Changing a nanobody against a carboxypeptidase regulatory-like domain protein

The target is a carboxypeptidase regulatory-like domain-containing protein from Chloroflexota, possibly just one domain of it, and the binder is a nanobody. Every outcome here is computed from predicted structures, and nothing is measured.

Target sequence: MVNEITQQTSTIAVFLGQTQGNAALSGTFVVRSPSPGTFPLKGTVDTKGNFSFTVQQSAGQTPLVFYGTLQQGVYLVGHFCSSSTNTCSASTGYFTAGPKQ

Starting binder: QVQLQESGGGLVQPGGSLRLSCSASGSTFNINLMGWYRQALGKQRELVANIYRGGSTEYIDSVKGRFTISRDNAKNMVYLQMNSLKPEDTAVYFCNALKRGSGGDGKAYEYWGQGTQVTVSS

Predicted starting complex, target first:
């Protein structure tokens, strides 16, 4: 995860849950560095692999919204912003997340 | 619940080696990611190394080539082999684990050990 305004790089892990045939996503957004923490996420994915999810940070902080496409059916590739409306008018940065073994 | 206990810290001369161990106990099924963090006096805790359940590893640049993380899933153990130690490696080292919940809802849980002191004398 890279903030393109500040050039800050963050290491993240994403744990997702989905009911089969349901567009709804739930899960846990984990920051590994620089400031470790775990945060709930909720969002959606469509049949074309377009996803959007919102991460609720600590109380009083504006949520982060993540959006993009699944690549090869498993890799999340996209952008993020701070937004209280679950949508981004402009990207703050980009991220990738994929399965690690 | 998961409980993590570190061991193997101590005092060592520059250029020396230490091997840290982390024992995980409790509900240890589905620990997806384990890692080591360190915190030097007056500084923020920083990531050192990660190891995934499948054995893939990641390191911060300052320890690449000197530190090796390894994992024994059958014993619920994680190790950090630290070679060519430098005074700047002096810190409290913490074991960390991320466990996926069983509900299919994407919940995940993070656990921390109490830490073990590593001191590299100058």
């Amino acid at each position: 995860m890279v903030n393109e305004i500040t050039q800050q790089t963050s290491t993240i892990a994403v744990f997702l849950g989905q009911t089969q045939g349901n567009a709804a996503l739930s899960g846990t957004f984990v920051v590994r560095s620089p400031s470790p923490g775990t945060f709930p996420l909720k969002g959606t994915v469509d049949t074309k692999g377009n996803f959007s999810f919102t991460v609720q940070q600590s109380a009083g902080q504006t949520p982060l919204v993540f959006y993009g496409t699944l690549q090869q059916g498993v890799y999340l590739v996209g952008h993020f912003c701070s937004s209280s409306t679950n949508t981004c008018s402009a990207s703050t940065g980009y991220f990738t997340a994929g399965p690690k073994q | 619940q998961v409980q993590l206990q570190e061991s193997g810290g101590g005092l060592v001369q520059p250029g020396g080696s230490l091997r840290l161990s982390c024992s995980a106990s409790g509900s240890t099924f589905n620990i997806n990611l384990m890692g080591w963090y360190r915190q030097a006096l007056g500084k923020q805790r920083e990531l050192v190394a990660n190891i995934y359940r499948g054995g893939s590893t990641e390191y911060i640049d300052s320890v690449k080539g000197r530190f090796t993380i390894s994992r024994d899933n059958a014993k619920n153990m994680v190790y950090l082999q630290m070679n060519s130690l430098k005074p700047e490696d002096t810190a409290v080292y913490f074991c960390n684990a991320l466990k996926r919940g069983s509900g299919g809802d994407g919940k995940a849980y993070e656990y921390w050990g109490q830490g073990t002191q590593v001191t590299v004398s100058s």

Numbering runs sequentially along each chain, without an antibody scheme. Residues belong to the binder unless marked as the target's.

The starting design surrounds target R32. L33, Y37 and L98 pack against this arginine, N50 and N96 hydrogen-bond to it, and E110 forms a salt bridge with it. N32 in CDR1 joins L98, R100 and A108 in CDR3 to cover target F15, while the CDR3 backbone bonds to the strand carrying target S26 and T28. CDR2 holds the target's last residues, K100 and Q101, and framework side chains rest on target S33 and P36.

Each variant is made from the best design so far, called the parent, and compared with it.

G55 in CDR2 only grazes target Q101. What does G55F do?

Prediction: The effect is neutral, and the parent stays. The phenylalanine also just grazes target Q101, so its ring seems to find little to pack against.

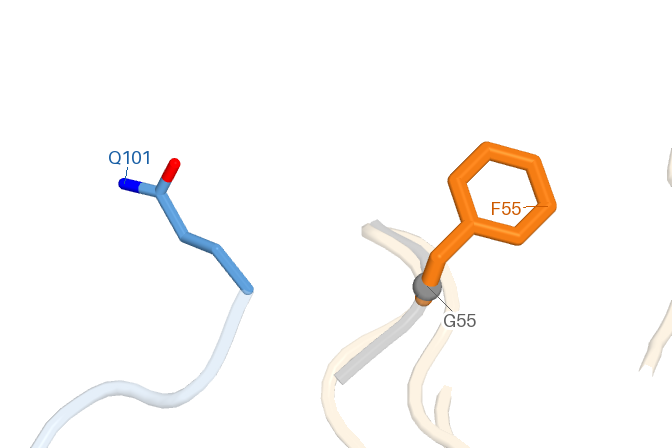
G55F beside target Q101, with the old side chain in gray, the new one in orange and the target in blue. Throughout, dashed lines are the polar contacts of just the one model drawn; the text counts only contacts that most of the models share.

Y52 in CDR2 lies against target K100. How does Y52L fare?

Prediction: The effect is strongly negative, so Y52 remains. The variant cannot be placed reliably on the target, leaving no new contacts to interpret. A flat aromatic ring may support the lysine's long hydrocarbon stem better than a branched leucine can.

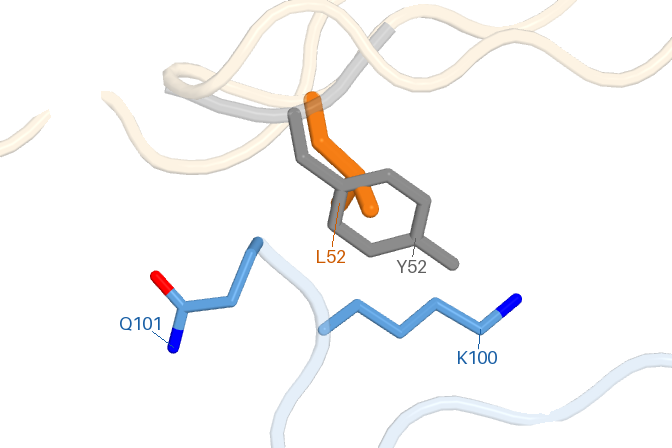
Y52L with target K100 and Q101.

In CDR3, N96 hydrogen-bonds to target R32, and G104 brushes target G17 and Q18. What follows from N96D with G104P?

Prediction: The pair has a positive effect, and this variant becomes the parent. D96 forms a salt bridge with target R32, Y37 gains a hydrogen bond to the same arginine, and P104 bonds backbone to backbone with target Q18. Aspartate adds a complementary charge with almost no change of shape, and proline may steady the loop, but their contributions cannot be separated.

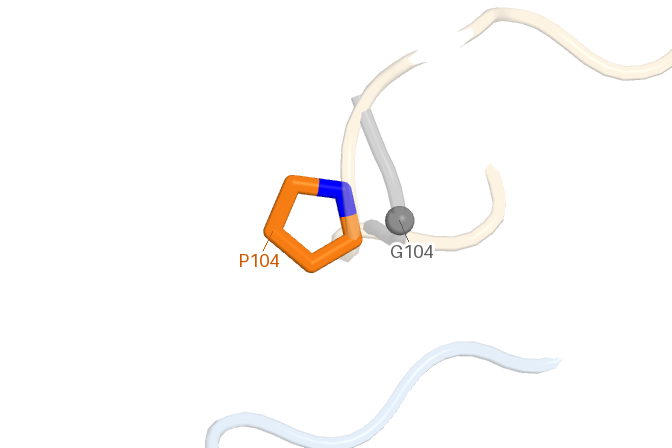
G104P, with no target residue near enough to be drawn.

R53 in CDR2 has no steady partner, and K107 in CDR3 skims target G27 and T28. What happens with R53Y and K107R?

Prediction: Together they are neutral, and neither is kept. Y53 finds no lasting contact, and R107 stays as peripheral as the lysine. Hydrogen bonds from Y37 to target R32 and from G106 to target T28 drop out at no evident cost.

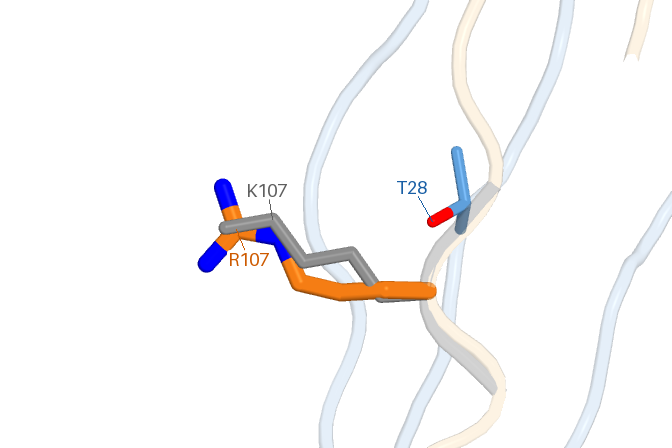
K107R near target T28.

What does K107R do alone, replacing the lysine that skims target G27 and T28?

Prediction: Its effect is neutral, leaving the parent in place. Arginine makes the same faint contacts, and G106 again loses a hydrogen bond to target T28. Exchanging one long positive side chain for another probably matters little at the rim.

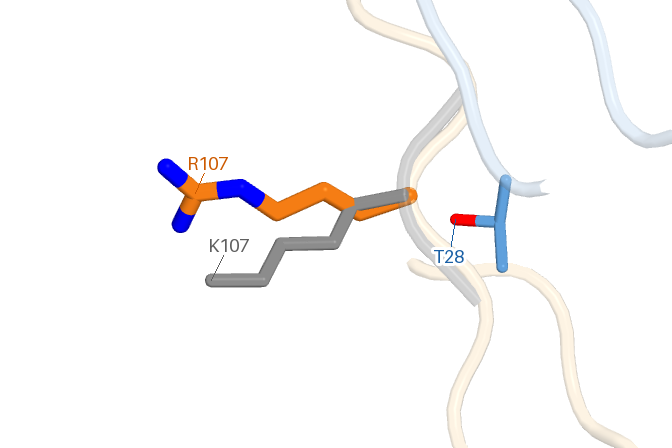
K107R and target T28.

P104 shares a backbone hydrogen bond with target Q18, while K107 lightly meets target G27 and T28. How do P104N and K107R compare with the parent?

Prediction: The net effect is neutral, and both are set aside. N104 keeps the bond to target Q18, and R107 remains marginal. That backbone bond evidently does not require proline.

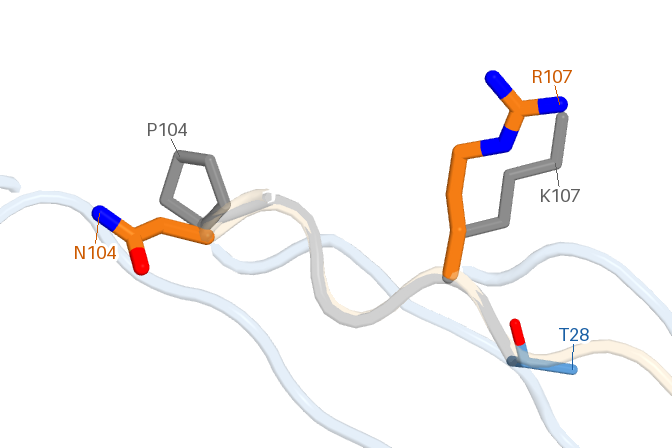
P104N and K107R, shown with target T28.

N32 in CDR1 rests against target F15. What is the effect of N32Y?

Prediction: It is positive, and Y32 joins the parent. The tyrosine still packs against target F15 and also hydrogen-bonds to the backbone of target K100. Y52 gains packing with target Q101 and E58 with target K100, while L98 loses its packing with target R32. An aromatic ring probably suits the target's phenylalanine better than a small amide does, and its length lets it link that patch to the target's tail.

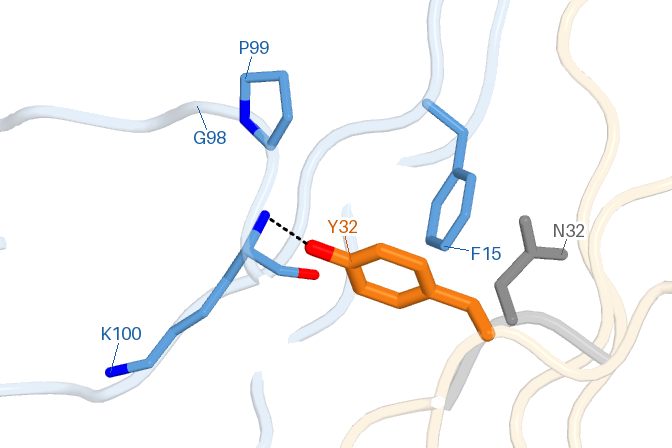
N32Y among target F15, G98, P99 and K100.

L33 in CDR1 packs against target R32, and the P104 backbone bonds to target Q18. What comes of L33F with P104V?

Prediction: A negative effect results, so the parent stands. Both new residues preserve those contacts, though E58 stops packing against target K100. The contacts do not clearly explain the decline or show which change causes it.

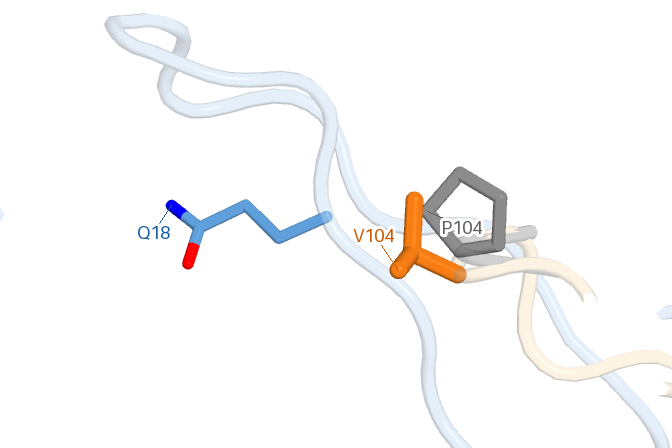
P104V next to target Q18.

In this parent, the backbone of G54 in CDR2 bonds to target Q101, and that of D105 in CDR3 to target S26 and G27. What do G54S and D105T do?

Prediction: Their effect is strongly negative, and neither carries forward. T105 retains its bonds, but S54 bonds to the backbone of target K100 in place of Q101, and G55 and S56 also lose their hydrogen bonds to target Q101. The losses cluster in CDR2, suggesting that glycine permits a turn that serine disturbs, although G54S is not tested alone.

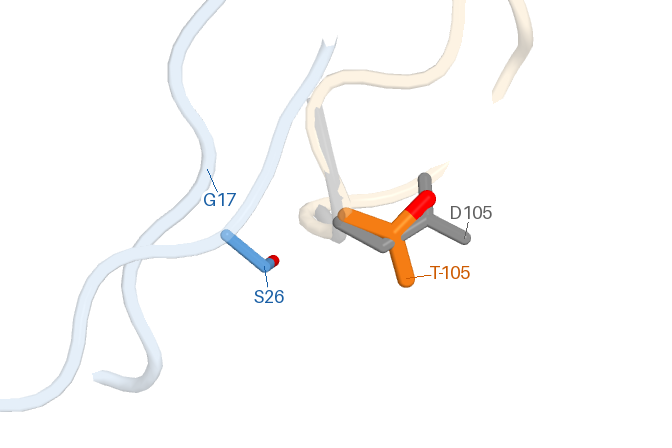
D105T with target G17 and S26.

N50 in CDR2 hydrogen-bonds to target R32. How does the design respond to N50Q?

Prediction: The change has a positive effect and enters the parent. Q50 keeps the hydrogen bond, while packing fades between L33 and target R32 and between E58 and target K100. The longer side chain may bring its amide to the arginine at a better angle, but the contacts alone do not account for the gain.

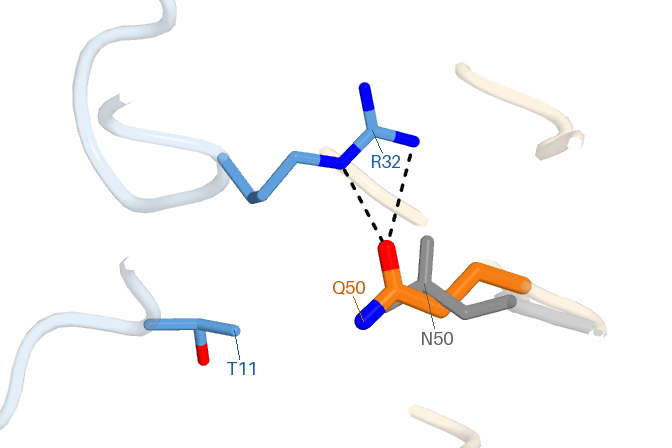
N50Q with target T11 and R32.

L33 now makes only glancing contact with target R32. What does L33I do?

Prediction: The effect is large and negative, so leucine stays. I33 touches the arginine just as lightly, but Y32 loses its hold on target F15 and K100, and S56 loses its backbone pairing with target Q101. New contacts appear from Q44 to target S35, L47 to target R32 and R53 to target Q101. Isoleucine branches next to the backbone, which may displace neighboring Y32 and shift how the whole binder sits.

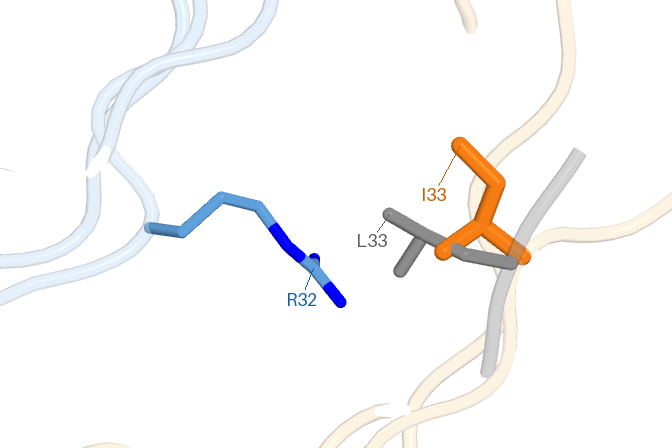
L33I beside target R32.

G55 just brushes target Q101. How does G55F fare in the present parent?

Prediction: Once more the effect is neutral, and glycine is retained. F55 hardly engages target Q101, and L33 regains packing with target R32. There seems to be room for bulk here, but little reward for it.

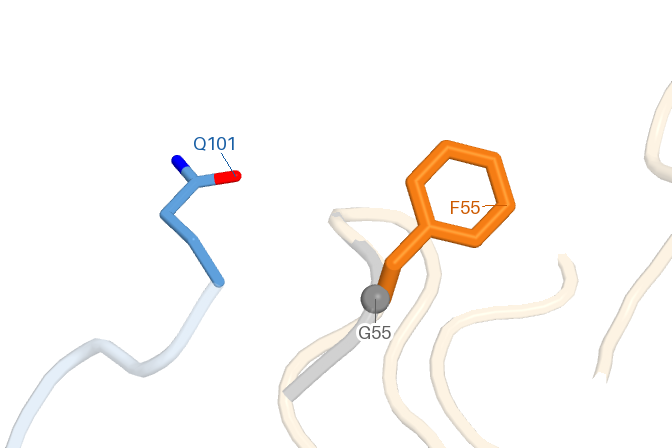
G55F near target Q101.

L33 and G55 lightly touch target R32 and Q101, respectively. What if L33I and G55F are combined?

Prediction: The combination is strongly negative and is dropped. I33 grazes target F15 and R32, and F55 has no steady contact. R53 engages target Q101 and L98 packs against target R32, but the Y32 contacts and the S56 backbone pairing disappear again. Given how each change behaves alone, L33I is the likely cause.

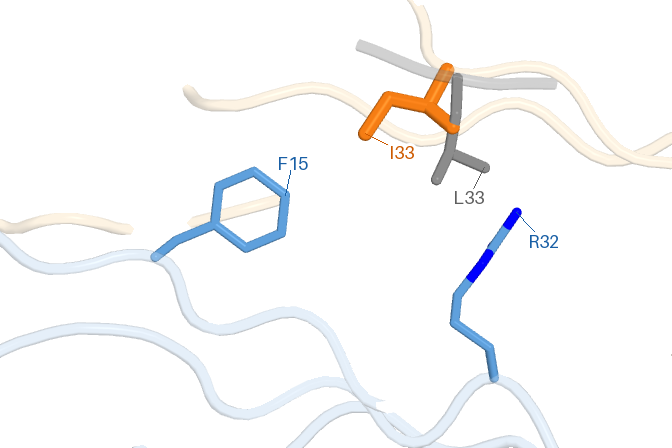
L33I with target F15 and R32.

K107 now skims only target T28. What does K107R bring to this parent?

Prediction: A neutral effect leaves lysine in place. Arginine likewise skims target T28, apparently finding no partner for its extra hydrogen-bond donors.

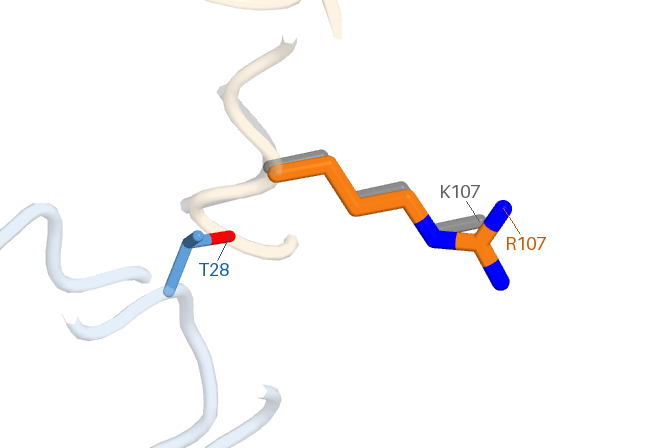
K107R alongside target T28.

R53 holds no lasting contact with the target. What happens when R53E reverses its charge?

Prediction: The reversal is neutral and is not adopted. E53 just reaches target Q101, and L33 packs against target R32 again. With arginine, tyrosine and glutamate all tolerated, this side chain probably contributes little.

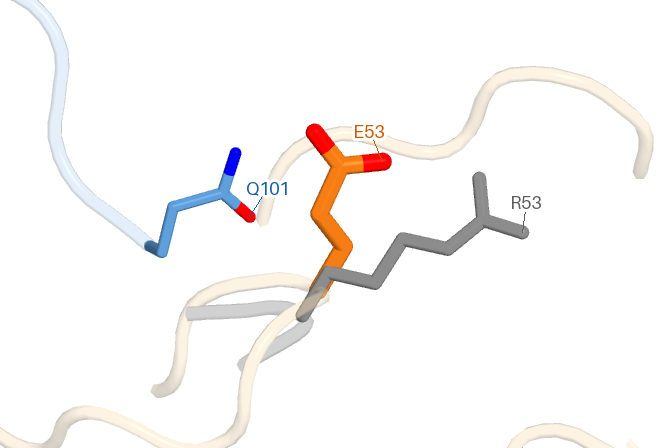
R53E near target Q101.

L33 grazes target R32, and E58 in CDR2 forms a salt bridge with target K100. What results from L33I with E58D?

Prediction: The effect is negative, and the parent is unchanged. I33 still grazes the arginine, while D58 loses the bridge and only brushes target T11. Y32 lets go of target F15 and K100, and Y52 of target Q101, as framework Q44 and R45 pick up contacts around target S35 and P36. The pattern points to L33I, though the contacts do not explain why the decline is milder this time.

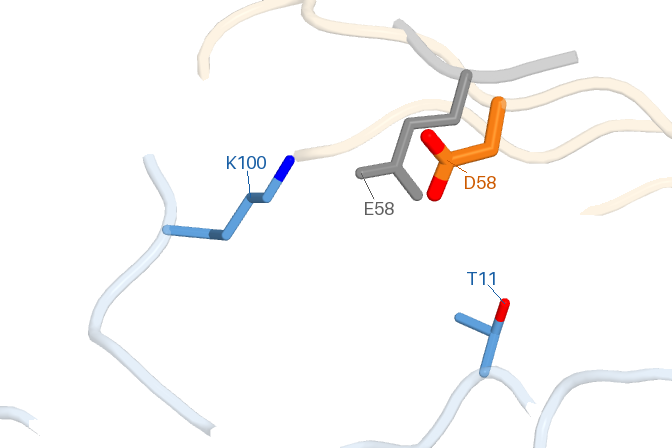
E58D with target T11 and K100.

In CDR3, L98 rests against target F15 and V30, and the G106 backbone pairs with target T28. What do L98I and G106M do together?

Prediction: They have a negative effect, and neither is kept. I98 retains target F15 but trades target V30 for R32, which L33 also packs against again. M106 covers target F15, L16 and G17 and still bonds to target T28, but without the backbone pairing. P104 and D105 lose bonds to target Q18 and S26, and Y52 its packing with target Q101. Methionine's bulk may pry CDR3 off the strand, though either change could be responsible.

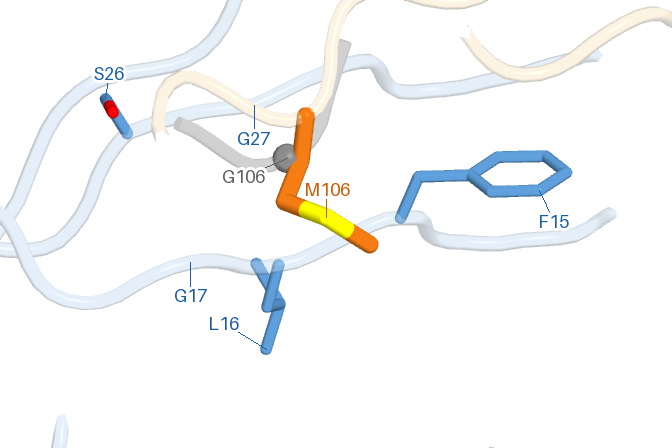
G106M among target F15, L16, G17, S26 and G27.

How does E58D fare alone, shortening the side chain that bridges to target K100?

Prediction: By itself it is neutral, and E58 stays. D58 keeps the salt bridge, so either acid seems able to reach the lysine. The earlier loss of this bridge therefore probably depends on L33I.

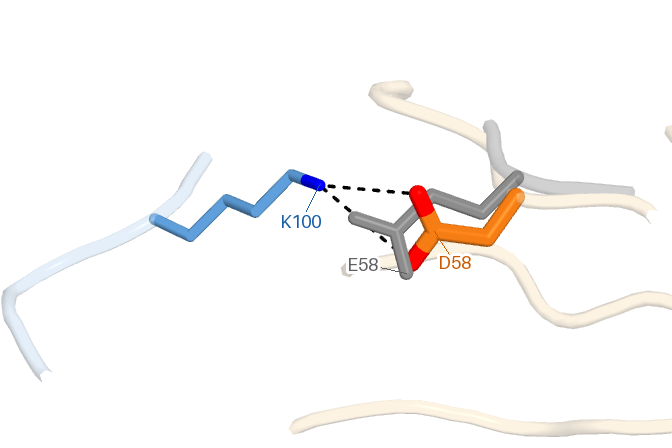
E58D beside target K100.

L33 skims target R32, and G54 now only brushes target Q101. What follows from L33D with G54Y?

Prediction: The effect is strongly negative, and the parent stands. D33 has no steady contact, while Y54 packs against target Q101. Q44, R100 and E110 gain hydrogen bonds to target S35, K100 and T38, respectively, but the Y32 contacts and the S56 backbone pairing vanish. These losses echo L33I, suggesting that leucine helps position Y32, although replacing G54 may also contribute.

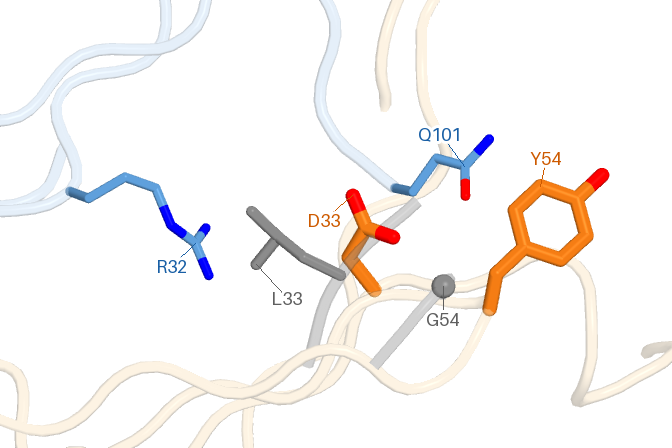
G54Y and L33D with target R32 and Q101.

The best design overall carries N32Y, N50Q, N96D and G104P. Their combined predicted effect relative to the start is large and positive, and the interface is modelled with confidence.

Final binder: QVQLQESGGGLVQPGGSLRLSCSASGSTFNIYLMGWYRQALGKQRELVAQIYRGGSTEYIDSVKGRFTISRDNAKNMVYLQMNSLKPEDTAVYFCDALKRGSGPDGKAYEYWGQGTQVTVSS

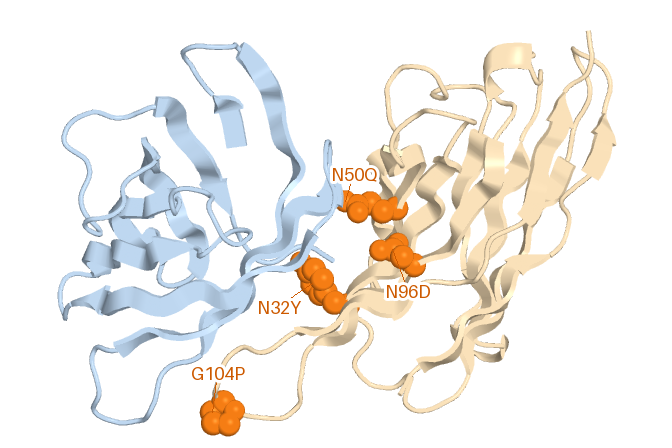
The whole final complex, with the target in pale blue, the binder in pale orange and the changed side chains as orange spheres.

The predictions favor a binder that surrounds target R32 with acids at 96 and 110, glutamine at 50 and tyrosine at 37. They favor covering target F15 with tyrosine at 32, supported by L98, R100 and A108, and holding the target's tail with an aromatic ring at 52, either acid at 58 and the S56 backbone. CDR3 residues 104 to 106 contribute mainly through backbone bonds.

Leucine is preferred at 33 despite its light contact, since every variant replacing it fares worse. Leucine at 52 is best avoided, and so, less certainly, is replacing G54 or G106, each changed only alongside another residue. The changes tried at 53, 55 and 107 bring no predicted gain.